Client: What surface of the target does the binder cover?

Consultant: In the models, it covers a patch of strands, loops and part of a helix on an AMP-dependent ligase C-terminal domain-containing protein from Thermalbibacter longus. The structures and binding outcomes here are computational predictions, not measurements, and still need testing in the lab.

Client: The target sequence is: MGRVDDMFIVQGVNVFPSAVADVIASFKPRTTGEFQIRLPASGTRVDPPVPILVECGPQAGDLDELKRALQEAIRMKLIFRADVALVPQGELAPTGAMKRKVVVRADG

My starting nanobody is: QVQLVESGGGLVQAGGSLRLSCAASGFTSSIEYTAWYRQAPGKEREWVAAIIRIIGEPKYADSVKGRFTISRDNAKNTVYLQMNSLKPEDTAVYYCYVYVNRHYWGQGTQVTVSA

The predicted pose of the binder on its target:
């Protein structure tokens, strides 16, 4: 059994990327379900707000309202604060031979 | 009031370069997302390049990687698209796009690349 995504810790809360995926998917079709969690180059402990890219659909509506709704849903369900940046459809398309990565670390 | 003004388009030979500018004014908060899109005659508008506030690293469509560079001057609230090694298939109207609290689109600037 291999791990595809790693857990990270926000102020003592264990966060599993699959739980984030469930919240993002619950907003379809306002979102596409594609997302990326952007973490610093090293370490499992992350200071809030946690940067998360979320891909919106062509009919996402008011982006400010969607961003706020996503951030509130994450806070209520997953107990951490996220800084959501909504990106246009296609922005988070897989590259090369890799399947979609949902946790992306900054290059060090 | 919010305004986006694109400039820098024009006619250029294949292999040439152009630099597009998008001057943004009227914003009272940081720009979350800025991007360039383009629309060729008879085609849908397509994404070209973006800068996203929370990651800082630019992103590019595969068709322009290595040839185009997006950059931002935060002091001037201006976004640039440096387009090198231009090809006839780059011919399109280029649109500046900015997200702050809602979608903002510029009026577009024409880029024409002749063989």
């Amino acid at each position: 059994m291999g791990r595809v995504d790693d857990m990270f810790i926000v102020q003592g809360v264990n966060v599993f990327p699959s739980a984030v995926a469930d919240v993002i998917a619950s907003f379809k079709p306002r979102t596409t379900g594609e997302f990326q969690i952007r973490l610093p180059a090293s370490g499992t402990r992350v200071d809030p707000p946690v940067p998360i890219l979320v891909e919106c659909g062509p009919q996402a509506g008011d982006l400010d309202e969607l961003k706020r709704a996503l951030q509130e849903a994450i806070r209520m369900k997953l107990i951490f604060r996220a800084d959501v940046a909504l990106v246009p459809q296609g922005e988070l398309a897989p590259t090369g031979a890799m399947k979609r990565k949902v946790v992306v670390r900054a290059d060090g | 009031q919010v305004q986006l003004v694109e400039s820098g388009g024009g006619l250029v030979q294949a292999g040439g370069s152009l630099r597009l500018s998008c001057a943004a004014s009227g914003f009272t908060s940081s720009i979350e997302y800025t991007a360039w899109y383009r629309q060729a005659p008879g085609k849908e508008r397509e994404w070209v390049a973006a800068i996203i506030r929370i990651i800082g690293e630019p992103k590019y469509a595969d068709s322009v990687k290595g040839r185009f560079t997006i950059s931002r001057d935060n002091a001037k609230n201006t976004v640039y698209l440096q387009m090198n090694s231009l090809k006839p298939e780059d011919t399109a109207v280029y649109y500046c796009y900015v997200y702050v609290n809602r979608h903002y689109w510029g009026q577009g600037t024409q880029v024409t690349v002749s063989a």

Numbering runs sequentially along each chain, with no antibody scheme. What does the swap Y99R in the binder's CDR3 do?

Consultant: The starting design has no reliable placement on the target, so Y99 has no known partners. The variant ranks lower. Its placement is also uncertain, so contacts cannot explain why, and the start remains our reference, the best design so far.

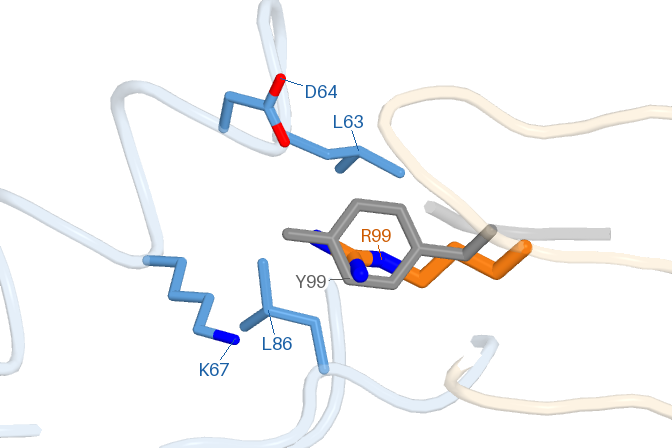
Y99R is shown near target L63, D64, K67 and L86, with the old side chain gray, the new one orange and target residues blue. Here and below, any dashes link polar atoms that lie close in one sampled model; the text counts only contacts that most of the models share.

Client: What about G56D in CDR2?

Consultant: Binder G56 likewise has no dependable contacts. The predicted effect is positive, and this variant becomes the reference. The nanobody now settles into a defined position, though D56 makes no lasting contact with the target. Replacing a flexible glycine may steady the loop, but that is a guess.

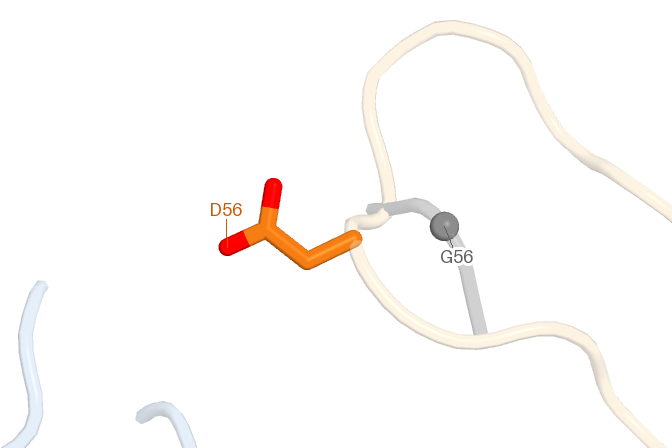
G56D is shown with no target residue near enough to draw.

Client: With D56 in place, how does R53K fare?

Consultant: Binder R53, in CDR2, forms a salt bridge with target D83 while sitting near the like-charged target K67. The swap is expected to hurt, and the docking becomes uncertain. Lysine keeps the charge, so arginine's reach and branched hydrogen-bonding tip probably matter too.

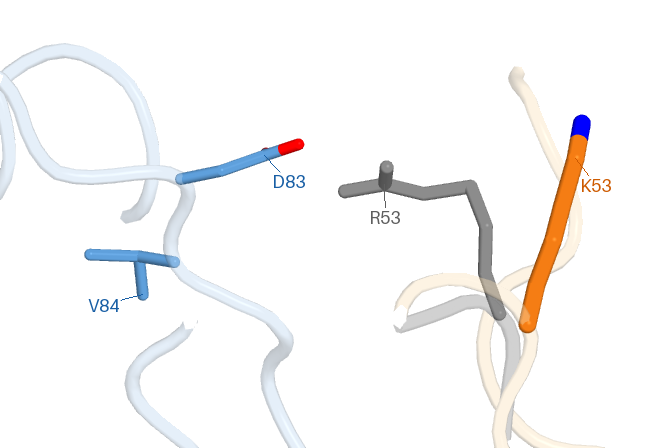
R53K is shown beside target D83 and V84.

Client: And R53P?

Consultant: This replaces the same partner of target D83. The variant ranks far lower, with no trustworthy placement. Proline cannot make the salt bridge, and its ring may also distort the loop.

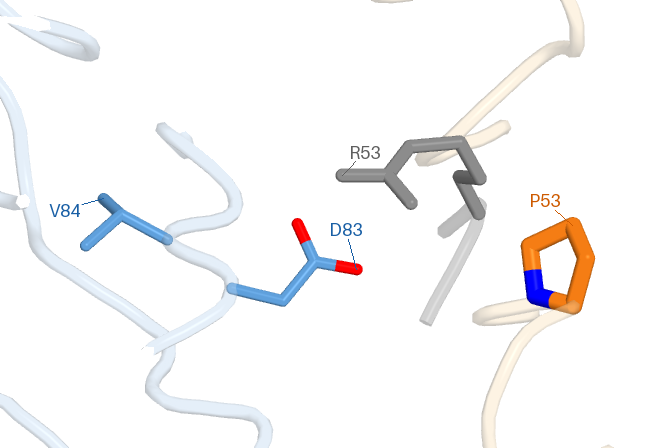
R53P is shown with target D83 and V84.

Client: What happens with Y33P in CDR1?

Consultant: Binder Y33 rests against target V87, P88 and E91, and hydrogen-bonds to E91. The predicted effect is strongly negative. No clear binding arrangement remains, probably because proline offers neither the broad ring nor the hydroxyl and restricts the backbone.

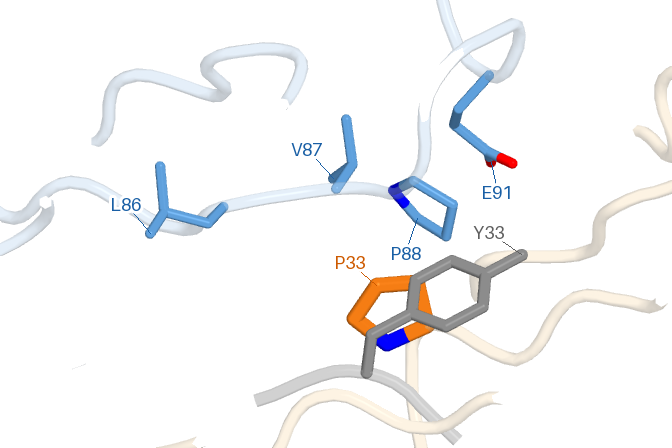
Y33P is shown near target L86, V87, P88 and E91.

Client: How about R53Y?

Consultant: The arginine being replaced again pairs with target D83, close to target K67. This is a much poorer predicted binder, without a settled position. Tyrosine removes the like charge near K67 but also the salt bridge. With the lysine and proline results, that suggests arginine itself is favored.

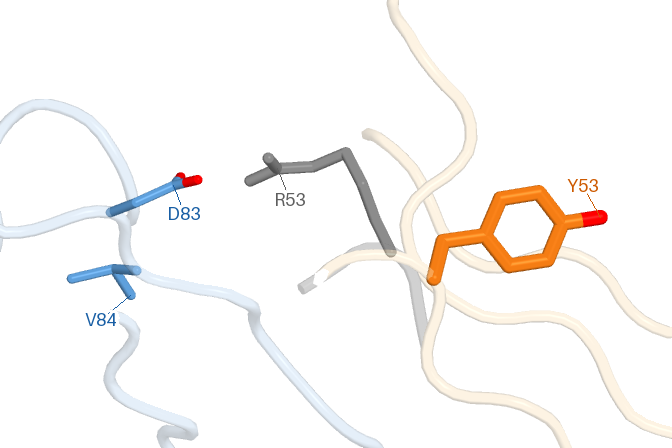
R53Y is shown next to target D83 and V84.

Client: What does I55T do in CDR2?

Consultant: Binder I55 lies against target R38 and L53. The swap is expected to hurt badly, and the model no longer places the nanobody reliably. Threonine is smaller and polar, so it probably covers the target's leucine and the hydrocarbon stem of its arginine less well.

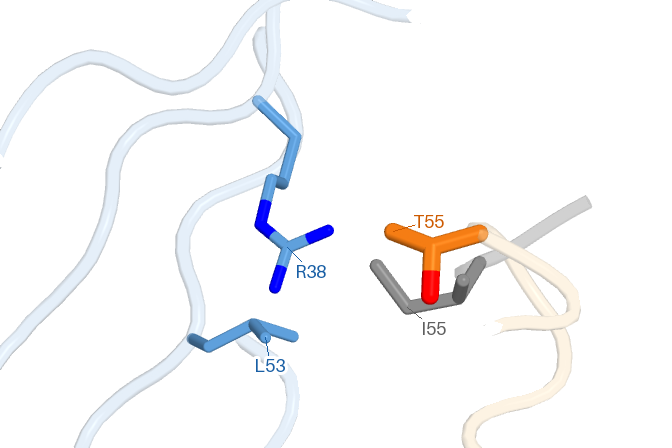
I55T is shown with target R38 and L53.

Client: And Y99K?

Consultant: In the reference, binder Y99 nestles against target C56, L63, V87 and P88. The variant ranks far lower and has no dependable placement. Those neighbors are largely nonpolar and offer no partner for a positive charge, which may also bear on the Y99R result.

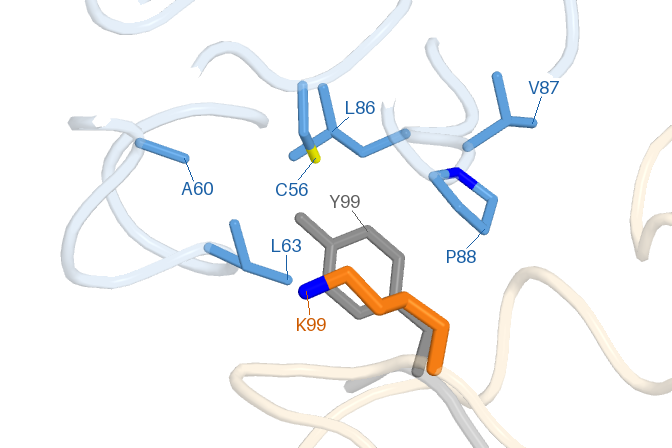
Y99K is shown among target C56, A60, L63, L86, V87 and P88.

Client: What about I55L?

Consultant: We start again from the isoleucine touching target R38 and L53. The predicted effect is about neutral, so the reference stays. Leucine keeps the contact with R38 but not L53, and binder K59 now sits near the like-charged R38. Set beside threonine, this suggests that nonpolar bulk matters more here than exact shape.

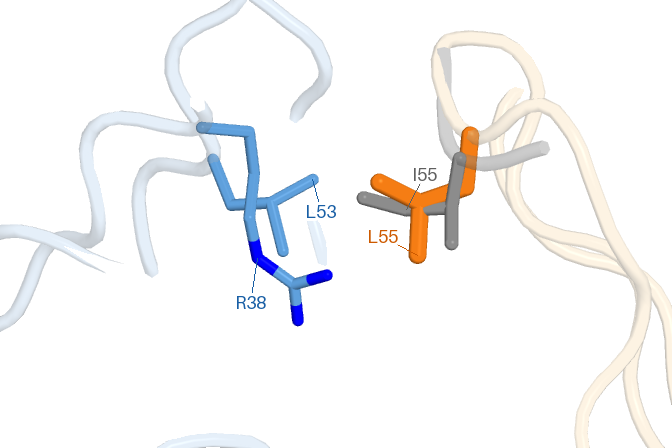
I55L is shown beside target R38 and L53.

Client: How does K59R compare?

Consultant: Binder K59, in CDR2, makes a salt bridge with target E91. The variant ranks about level and is not carried forward. Arginine preserves the bridge while coming close to the positive target R38. Either basic side chain seems to serve.

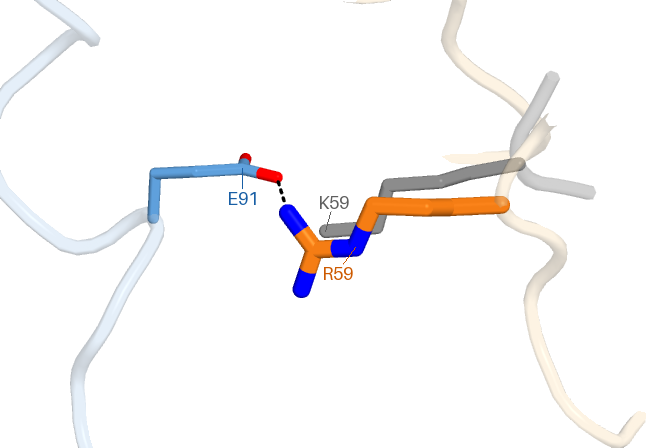
K59R is shown with target E91.

Client: What does R102L do in CDR3?

Consultant: Binder R102 has no consistent contact with the target. The variant is a poorer predicted binder, and its placement becomes doubtful. The contacts do not account for this; an effect on loop shape or overall charge is possible.

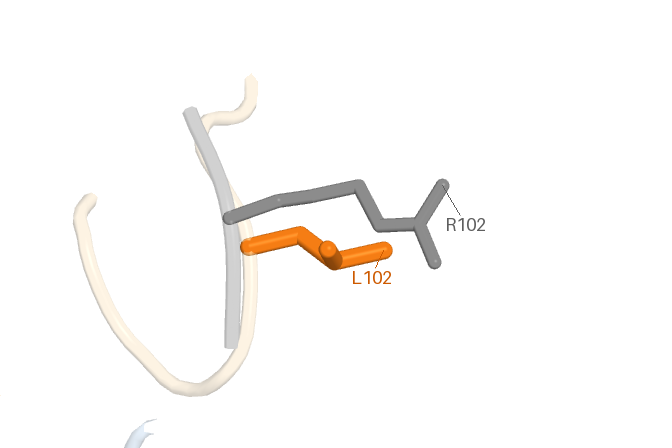
R102L is shown with no target residue close enough to include.

Client: And E32Q in CDR1?

Consultant: Binder E32 forms a salt bridge with K67 on the target's helix. The predicted effect is negative, with no firm docking left. Glutamine is nearly the same size but neutral, which points to the lost charge as the likely cause.

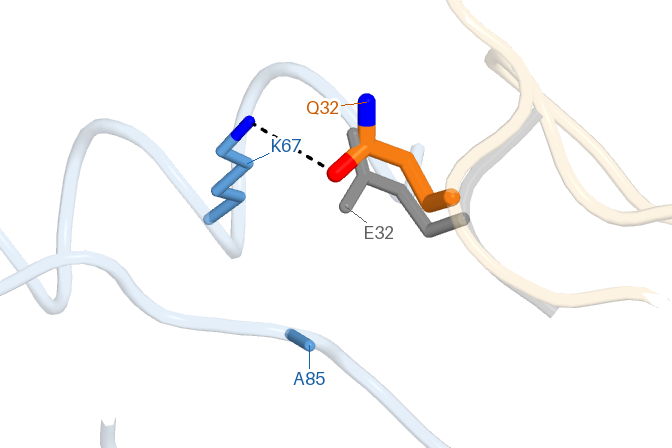
E32Q is shown near target K67 and A85.

Client: What about I52L in CDR2?

Consultant: Binder I52 sits against target L53 and V87. The variant ranks much lower, and its position on the target is unresolved. Leucine is just as nonpolar but branches farther from the backbone, so the fit or the local backbone shape probably depends on isoleucine's branching.

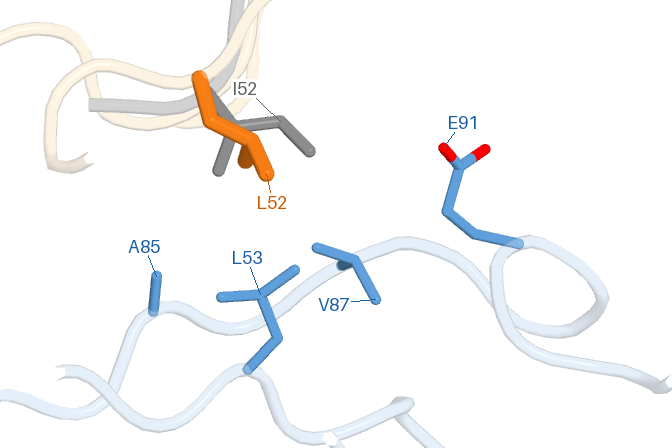
I52L is shown among target L53, A85, V87 and E91.

Client: How does E32D fare?

Consultant: This replaces the glutamate paired with target K67. The swap is expected to help, and the variant becomes the reference. Aspartate keeps that salt bridge, touches target A85 and hydrogen-bonds to the backbone of target L86. The shorter side chain seems to hold the charge where it can engage both helix and strand.

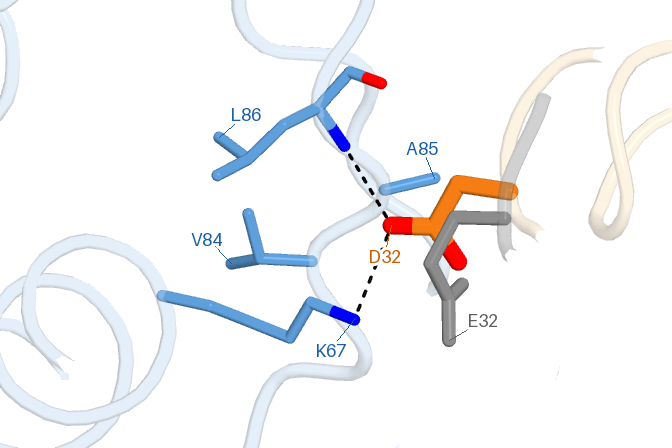
E32D is shown with target K67, V84, A85 and L86.

Client: With D32 and D56 both present, what does Y33L do?

Consultant: Binder Y33 still contacts target V87, P88 and E91, with its hydrogen bond to E91. The variant is a poorer predicted binder. Leucine touches only P88, and binder I52 loses its contact with target V87. As with proline, the likely cost is giving up a ring and hydroxyl that span nonpolar and polar partners.

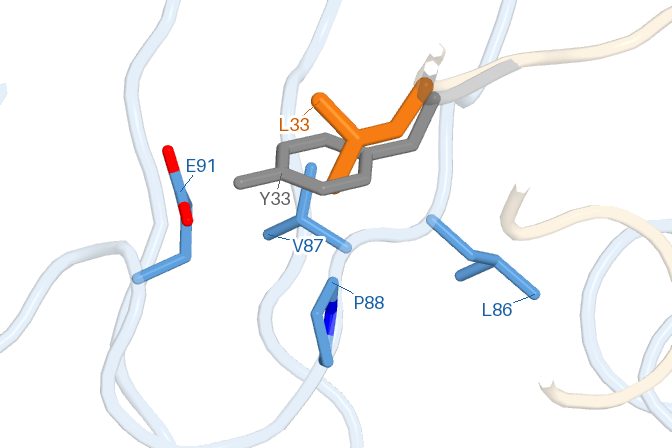
Y33L is shown beside target L86, V87, P88 and E91.

Client: And Y99I?

Consultant: Binder Y99 currently lies against target C56, L63, L86, V87 and P88. The predicted effect is strongly positive, making this the reference. Isoleucine keeps L86, V87 and P88, while binder H103 takes over target C56 and L63. Binder N101 also gains a backbone-to-backbone hydrogen bond with target L63. A compact nonpolar residue probably suits this patch, unlike lysine or arginine, and lets the rest of CDR3 move closer.

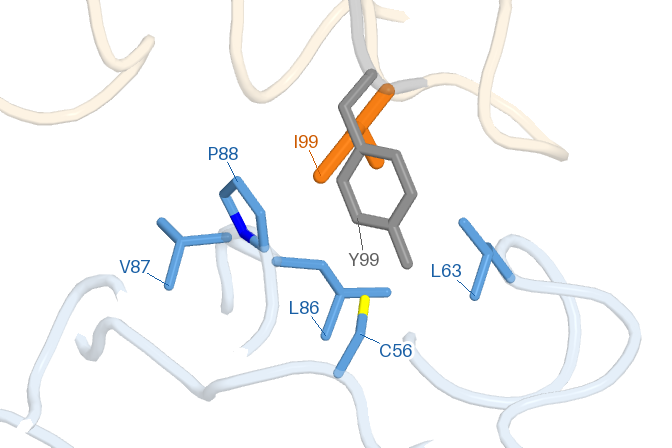
Y99I is shown among target C56, L63, L86, V87 and P88.

Client: Which design is best overall?

Consultant: The one carrying E32D/G56D/Y99I. It ranks far higher than the start, and its interface is predicted with confidence.

Its sequence is: QVQLVESGGGLVQAGGSLRLSCAASGFTSSIDYTAWYRQAPGKEREWVAAIIRIIDEPKYADSVKGRFTISRDNAKNTVYLQMNSLKPEDTAVYYCYVIVNRHYWGQGTQVTVSA

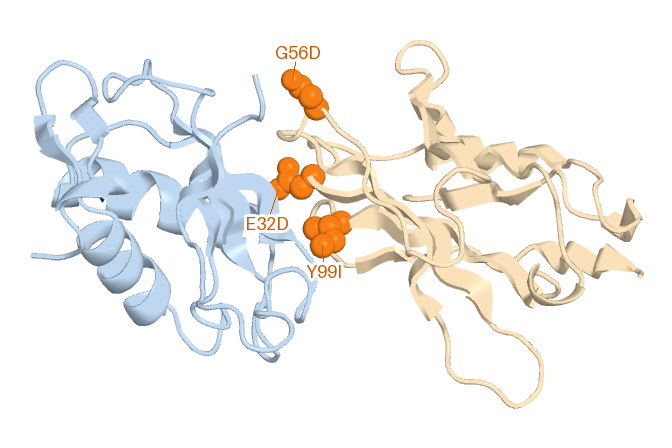
The final complex is shown with the target pale blue, the binder pale orange and side chains that differ from the start as orange spheres.

Client: So what does this target want from a binder?

Consultant: The predictions favor nonpolar cover over the target's strands and P88, with matched charges around it. On the binder, that means isoleucine at 99 against target L86, V87 and P88, isoleucine at 52 against target V87, and isoleucine or leucine at 55 beside target R38. Tyrosine at binder 33 spans target V87, P88 and E91.

For the charges, they favor aspartate at binder 32 for target K67, arginine at 53 for target D83, and lysine or arginine at 59 for target E91. Binder D56 and R102 are also preferred over the alternatives tried, though the contacts do not explain why.

Other modelled contacts come from positions that are never swapped. Binder I54 covers target P51, I52, L53 and A85, and binder Y97 meets target P88. Binder S29, N101 and H103 engage the target's C56, L63 and D64 region.

The predictions argue against a positive charge at binder 99, a neutral amide at 32, a small polar residue at 55, and replacing Y33 or R53. Even swaps as mild as I52L and R53K are expected to hurt.